# Side-chain swaps in a nanobody against a YgjP-like metallopeptidase

The target is a YgjP-like metallopeptidase domain-containing protein: MTWADKDEFKACVHDWAKKLNVEVNHLSLRPMNNKWASCSTNGNLNYNTELLALERDLVEYVIVHELLHFSVPNHGKLWKVLMEAHLGDYQVLEARLKKTGLQDDPIQRGSDL

The starting nanobody, numbered sequentially along its chain: EVQLVESGGGVVQPGGSLRLSCAASGFTLGKYAMYWYRQAAGIERELIARISDEGIIYYVDSVKGRFTISRDNSENTMYLQMNSLRAEDTGLYYCAKLPVLSDPLDFKRIWGQGTLVTVSS

Co-folded model of the target and the binder:
């Protein structure tokens, strides 16, 4: 499933924010060089415009990942419990996202295949 | 060492076609999502097409129906077939790989050198 436009994406972020009881101060969709998402110290939420190119379930993982940091600042037990409660087996989504931009596989260099 | 080398750019008339190639070395191209970007003069590079490791394809609206991304895993090469070219398509075209760092929301960009496409009458 693809994204129709930026407005559809922003609506999805606000729907998740409501579900998670998180108040988003400012939401922007902008080009970002090295991150899919970030949150500033002022509570401004930024998402990379290139997320519109990714599958919807991967993007929802990114959305929820950042929104939960309004309440939970690290990836400890509470963050993991909340991710699972809202996304189910989110580690599958995380693994698929990593395939989207996985690091080089040095074992693949030149030999085994 | 990961390397990407674009080729196939050139000068064409409006309505013409070009096929760009992105030859990869140092990794298996088909195991990763791969990206095409373009950069017109005075503008930031913009994503125009993506193909996932599973073959799911994205195009920006401005190229849908005119450009086709594909890959040949036996040649470790990605392609961009560009049809019905317009003056607005003029620019440098780059292929890219976006390796994820330790945090799954953080990544790097690895670019090729770019190949120039000029569409003029």
């Amino acid at each position: 499933m693809t994204w129709a436009d930026k407005d559809e994406f922003k609506a999805c972020v606000h729907d998740w924010a409501k579900k998670l009881n998180v108040e988003v101060n400012h939401l922007s969709l902008r080009p970002m060089n090295n991150k899919w998402a970030s949150c500033s110290t002022n509570g401004n939420l930024n998402y990379n415009t290139e997320l519109l190119a990714l599958e919807r379930d991967l993007v929802e993982y990114v959305i929820v990942h950042e929104l939960l940091h309004f309440s939970v600042p690290n990836h400890g037990k509470l963050w993991k419990v909340l991710m699972e409660a809202h996304l189910g087996d989110y580690q599958v989504l995380e693994a698929r996202l990593k395939k989207t931009g996985l690091q080089d596989d040095p074992i693949q260099r030149g030999s085994d295949l | 060492e990961v390397q990407l080398v674009e080729s196939g750019g050139g000068v064409v008339q409006p309505g013409g076609s070009l096929r760009l190639s992105c030859a990869a070395s140092g990794f298996t191209l088909g195991k990763y999502a791969m990206y095409w970007y373009r950069q017109a003069a005075g503008i930031e590079r913009e994503l125009i097409a993506r193909i996932s490791d599973e073959g799911i394809i994205y195009y920006v609206d401005s190229v849908k129906g005119r450009f086709t991304i594909s890959r040949d895993n036996s040649e470790n090469t990605m392609y961009l077939q560009m049809n019905s070219l317009r003056a607005e398509d003029t620019g440098l075209y780059y292929c890219a790989k976006l390796p994820v760092l330790s945090d799954p929301l953080d990544f790097k960009r690895i670019w090729g050198q770019g190949t120039l496409v000029t569409v003029s009458s």

All structures and binding effects here are predicted by a model, not measured in experiments.

Trial 1. F107L replaces a CDR3 phenylalanine that lies against target residues Asn33 through Trp36, its backbone hydrogen-bonded to Asn34. The variant ranks far worse than the start. It cannot be placed reliably on the target, which suggests that leucine is a poor substitute for the broad, flat ring.

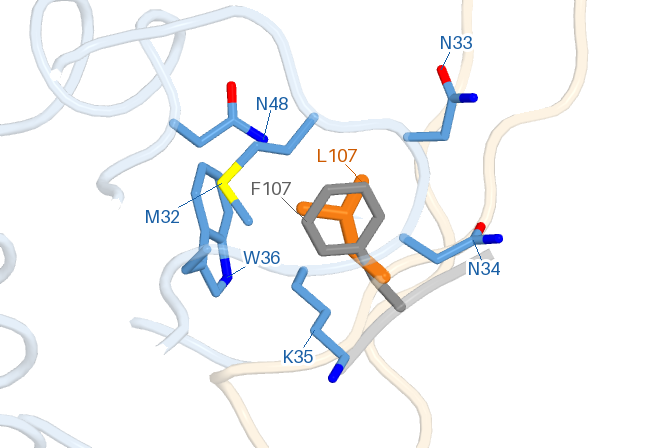
F107L, with the old side chain in gray, the new one in orange, and target residues Met32 through Trp36 and Asn48 in blue. These views use one predicted model apiece and draw its polar contacts as dashes; a bond that most other predictions lack is treated as absent in the text.

Trial 2. Y58W enlarges a CDR2 ring that rests on the target's Leu52 and Ala53. Predicted affinity increases, and this variant becomes the current lead. Trp58 keeps Ala53 and reaches target Thr2, so the larger ring may cover this patch better.

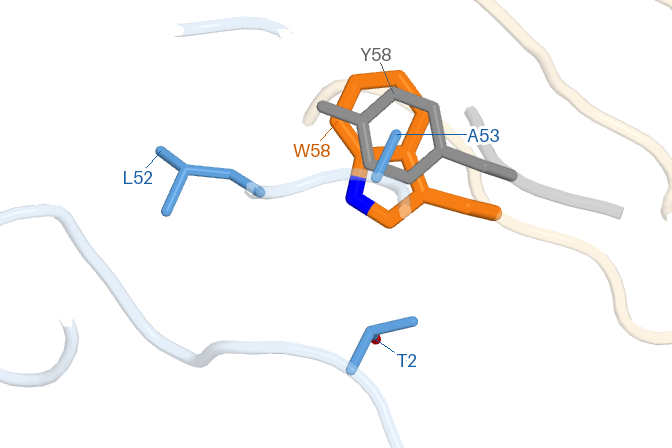
Y58W beside target Thr2, Leu52 and Ala53.

Trial 3. P99D changes a CDR3 proline that only grazes target Gly101 and Leu102. The swap is expected to help and is carried forward. Asp99 makes the same faint contacts, and binder Phe107 loses one hydrogen bond to target Asn34, so the contacts do not explain the gain. Removing proline may let the loop relax.

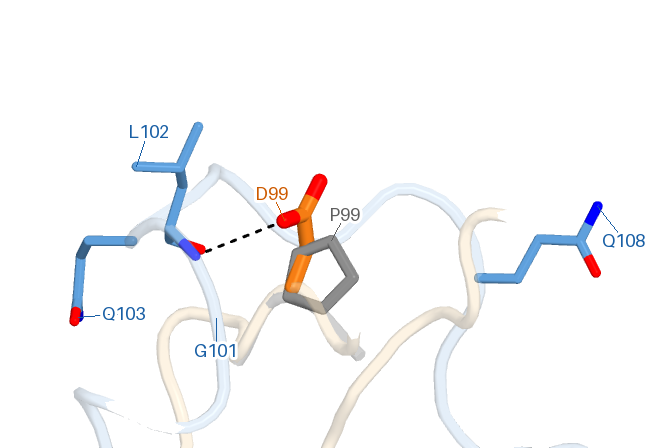
P99D near target Gly101, Leu102 and Gln103.

Trial 4. D53E/W58M alters two CDR2 residues. Asp53 forms a salt bridge with target Lys99, while Trp58 touches target Thr2, Leu52 and Ala53 and hydrogen-bonds to the Leu52 backbone. The pair ranks worse than the current lead. Glu53 meets Lys99 without the salt bridge, and Met58 lets go of Leu52. Either loss could be responsible.

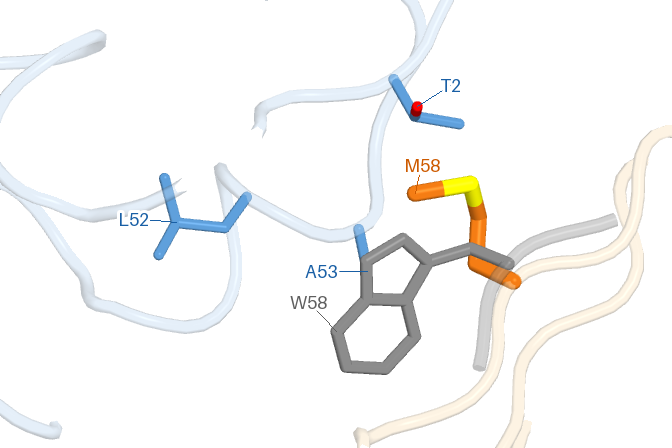
W58M with target Thr2, Leu52 and Ala53.

Trial 5. R50Q removes the charge of a CDR2 arginine that lies across target Ala53 and Leu54 and pairs with Glu55. Predicted affinity decreases sharply. Gln50 merely brushes Ala53, probably lacking both the reach to cover the patch and the charge to attract the glutamate.

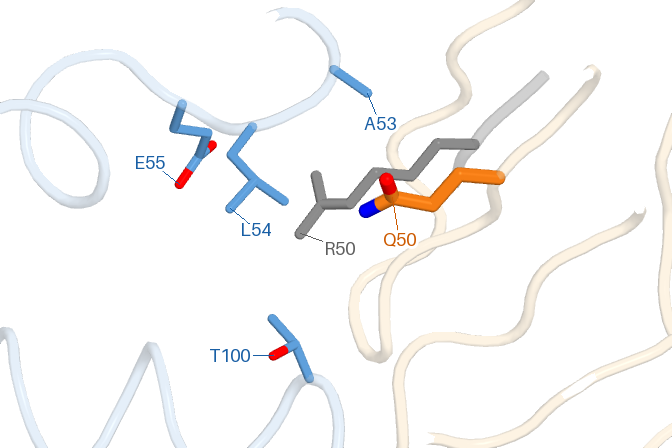
R50Q near target Ala53, Leu54, Glu55 and Thr100.

Trial 6. S52R/L101Y changes Ser52 in CDR2, which lightly touches target Glu55, and Leu101 in CDR3, which has no steady partner. The predicted effect is strongly negative. No dependable binding arrangement emerges. Arginine might crowd a space that suits serine, but the two swaps cannot be judged separately.

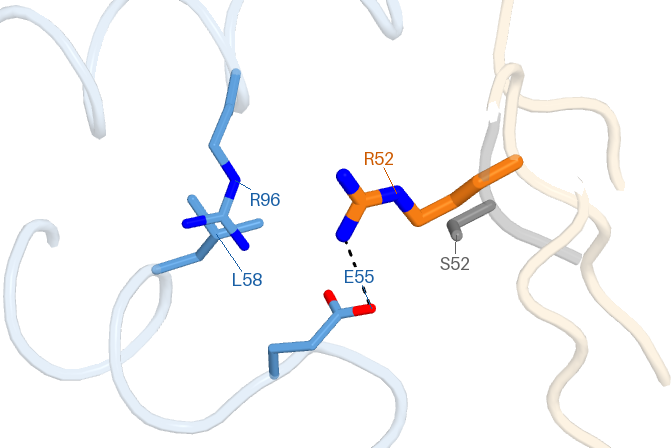
S52R with target Glu55, Leu58 and Arg96.

Trial 7. K31R keeps the positive charge at a CDR1 position that just reaches target Lys99. The ranking is about the same, and the current lead stays. Arg31 only skims target Lys99 and Asp105, and is probably too peripheral to matter much. Elsewhere, binder Val100 gains contact with target Thr100 while binder Trp58 loses target Leu52.

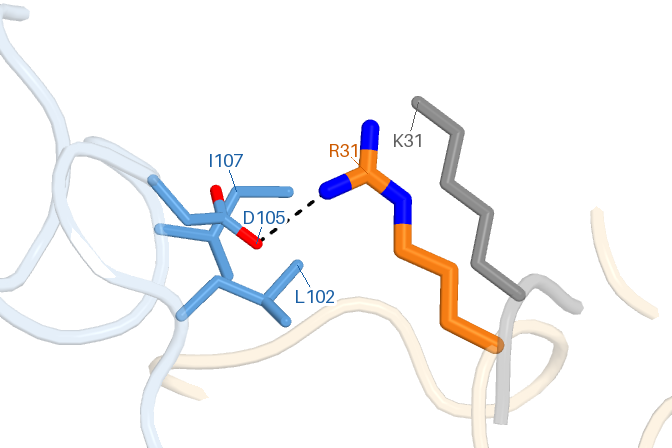
K31R near target Leu102, Asp105 and Ile107.

Trial 8. P104Q replaces a CDR3 proline seated against Glu94 and Lys98 on a target helix. This swap is expected to hurt. Gln104 leaves those partners and makes only glancing contact with target His65 and His75. The compact, rigid ring may both fit the helix and shape the loop.

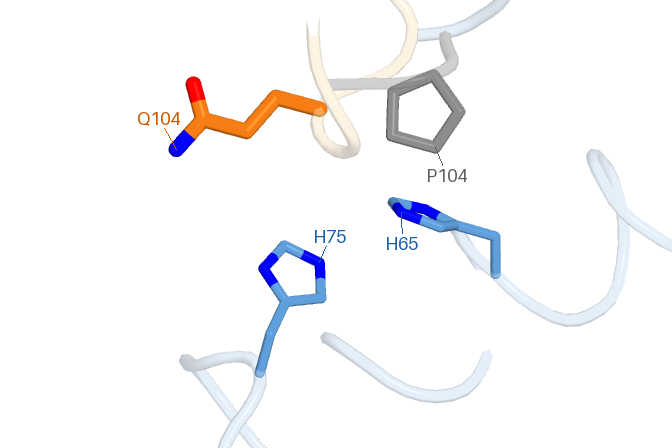
P104Q near target His65 and His75, with the old binder laid onto the new pose.

Trial 9. L105W enlarges a CDR3 leucine nestled among target Trp36, Val62, His65 and Glu66, with a backbone hydrogen bond to Trp36. The design ranks far worse. Its position on the target becomes uncertain, most likely because tryptophan is too bulky for the space leucine fills.

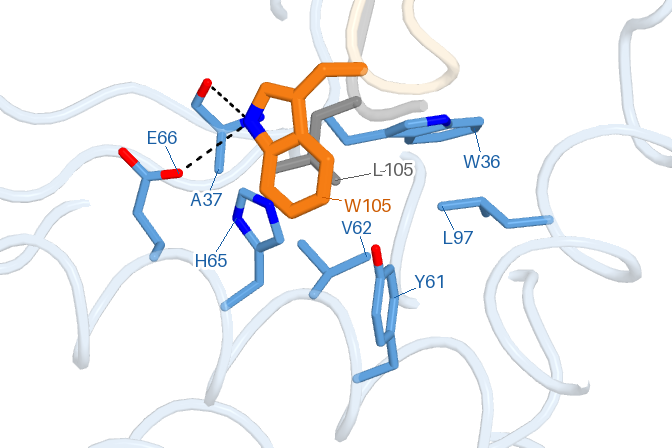
L105W among target residues including Trp36, Tyr61, Val62, His65 and Glu66.

Trial 10. I56S puts a small polar residue in place of a CDR2 isoleucine that leans on target Glu55. Predicted affinity is essentially unchanged, and the swap is not kept. Ser56 hardly reaches Glu55, suggesting that isoleucine's nonpolar contact with this charged residue is worth little.

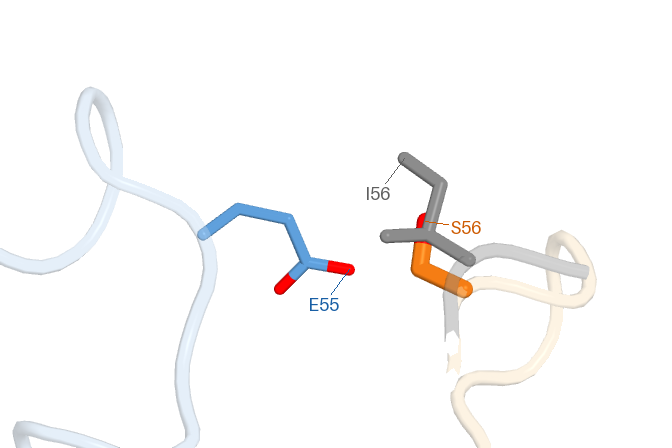
I56S beside target Glu55.

Trial 11. R50Y/F107S replaces both the arginine spanning target Ala53 to Glu55 and the phenylalanine covering target Asn33 to Trp36. Together they are expected to hurt badly. Tyr50 retains Ala53 and Leu54 but cannot form the salt bridge. Ser107 keeps the backbone bond to Asn34 and adds a hydrogen bond to the Lys35 backbone, yet loses Asn33. New hydrogen bonds, here and elsewhere, apparently cannot make up for the missing charge, the missing ring, or both.

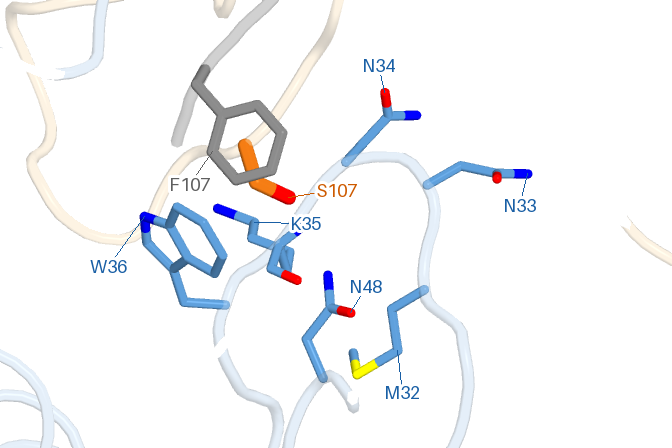
F107S with target Met32 through Trp36 and Asn48.

Trial 12. P104E puts an acid in place of the proline resting on target Glu94 and Lys98. Predicted affinity decreases. Glu104 sits loosely near target His65, His69 and His75, and a new salt bridge from binder Asp103 to target Lys98 does not rescue it. As with glutamine, losing proline's shape is the likely cost.

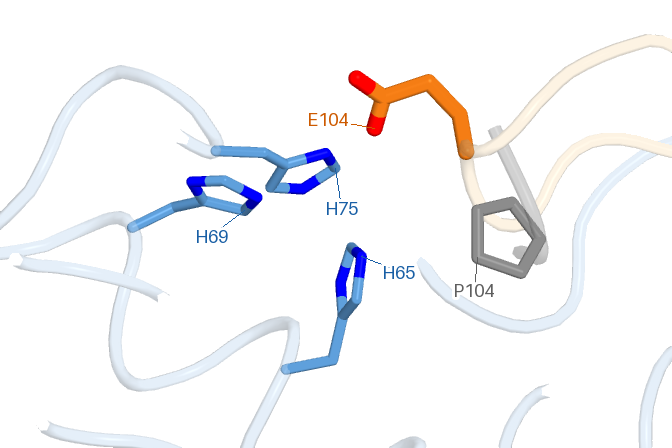
P104E near target His65, His69 and His75, with the old binder laid onto the new pose.

Trial 13. D99F brings an aromatic ring to the position where aspartate grazes target Gly101 and Leu102. The predicted effect is neutral, so Asp99 stays. Binder Phe99 and Phe27 both settle against Leu102, but binder Asp53 loses its salt bridge to target Lys99. These changes may cancel, or position 99 may simply be tolerant once proline is gone.

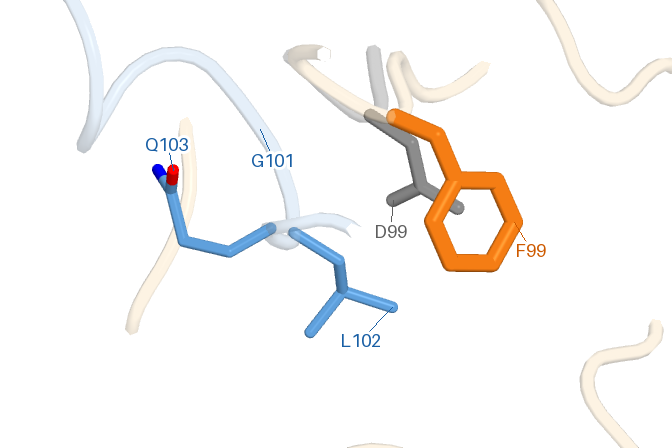
D99F beside target Gly101, Leu102 and Gln103.

Trial 14. L101K adds a charge at a CDR3 position with no lasting target contact. It ranks about level with the current lead and is set aside. Lys101 only brushes target Lys98 and Gln103, consistent with a side chain that mostly faces solvent.

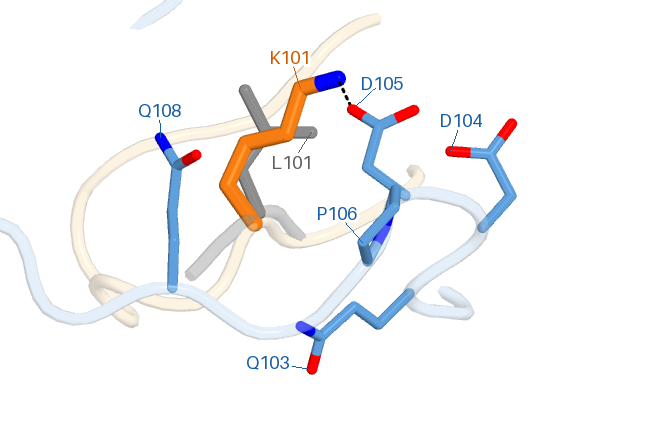
L101K near target Gln103 through Pro106 and Gln108.

Trial 15. K108R exchanges one basic residue for another in CDR3, where lysine has no regular partner on the target. Predicted affinity holds steady, and Lys108 is retained. Arginine finds no partner either, which probably explains the indifference.

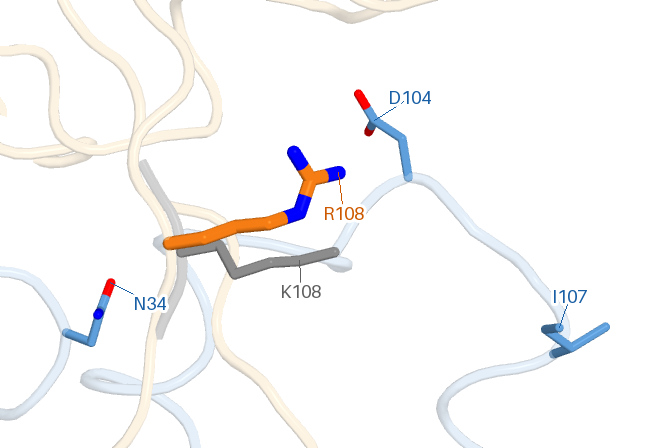
K108R with target Asn34, Asp104 and Ile107.

Trial 16. I56R/D99L replaces the isoleucine against target Glu55 and the aspartate at the edge of target Gly101 and Leu102. The predicted effect is positive, and both swaps enter the current lead. Arg56 forms a salt bridge with Glu55, Leu99 rests on target Gln103, and binder Ala33 gains a backbone hydrogen bond to target Thr100. The charge pair is a plausible reason, since neither isoleucine nor serine can offer it, but neither swap is tested alone.

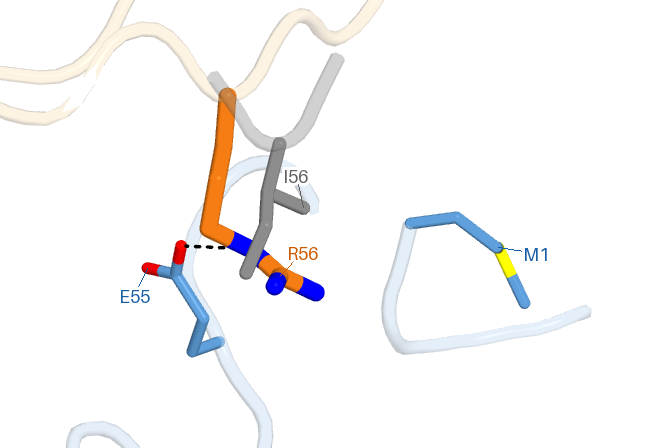
I56R with target Met1 and Glu55.

Trial 17. F107Y/R109Y adds a hydroxyl to the ring covering target Asn33 to Trp36, and replaces a CDR3 arginine that pairs with target Glu50 and hydrogen-bonds to the backbone of Met32 and Asn33. The variant ranks far worse. Tyr107 keeps most of the ring's contacts and adds a hydrogen bond to target Asn48, whereas Tyr109 scarcely reaches arginine's partners. That points to the loss of Arg109, though a cost from the hydroxyl cannot be excluded.

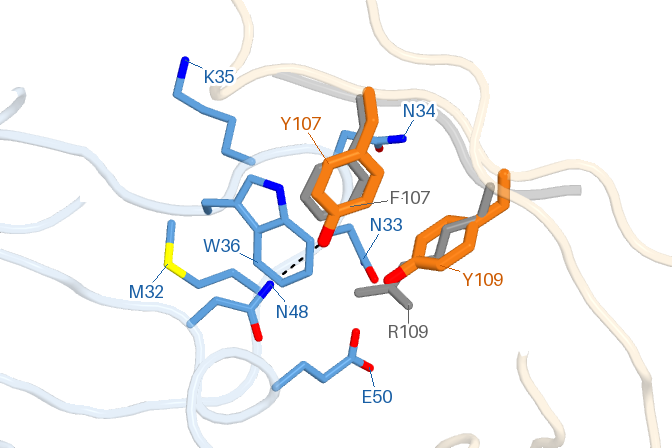
F107Y/R109Y with target Met32 through Trp36, Asn48 and Glu50.

The best design of the series comes from trial 16. It carries I56R/Y58W/P99L relative to the start, ranks far better than that design, and has a confidently predicted interface.

Its sequence: EVQLVESGGGVVQPGGSLRLSCAASGFTLGKYAMYWYRQAAGIERELIARISDEGRIWYVDSVKGRFTISRDNSENTMYLQMNSLRAEDTGLYYCAKLLVLSDPLDFKRIWGQGTLVTVSS

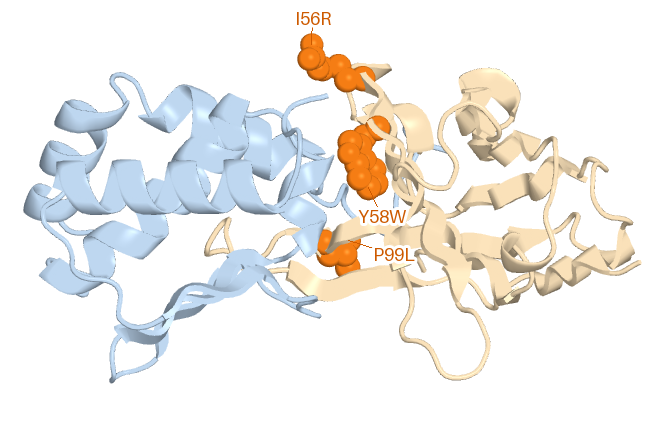
The whole final complex, with the target in pale blue, the binder in pale orange and the I56R/Y58W/P99L side chains as orange spheres.

The predictions favor a binder whose CDR3 fits closely along the target's Met32 to Trp36 loop and the nearby helices. That means proline at binder position 104, a leucine-sized side chain at 105, phenylalanine at 107 and, probably, arginine at 109 to meet target Glu50. Backbone hydrogen bonds to target Asn34 and Trp36 accompany this fit.

In CDR2, they favor positive charge near target Glu55 and broad coverage of target Ala53: arginine at binder position 50, tryptophan at 58, and arginine at 56, the last supported only in combination with Leu99. In the final model Arg56 holds the salt bridge to Glu55, while Arg50 still lies across target Ala53 and Leu54. Binder position 99 accepts quite different replacements for proline, and positions 31, 101 and 108 are indifferent to the single swaps tried.

The changes to avoid are extra bulk at 105, loss of the ring at 107, flexible polar residues at 104 and neutral replacements for Arg50 or, probably, Arg109. S52R/L101Y and D53E/W58M are also disfavored as pairs.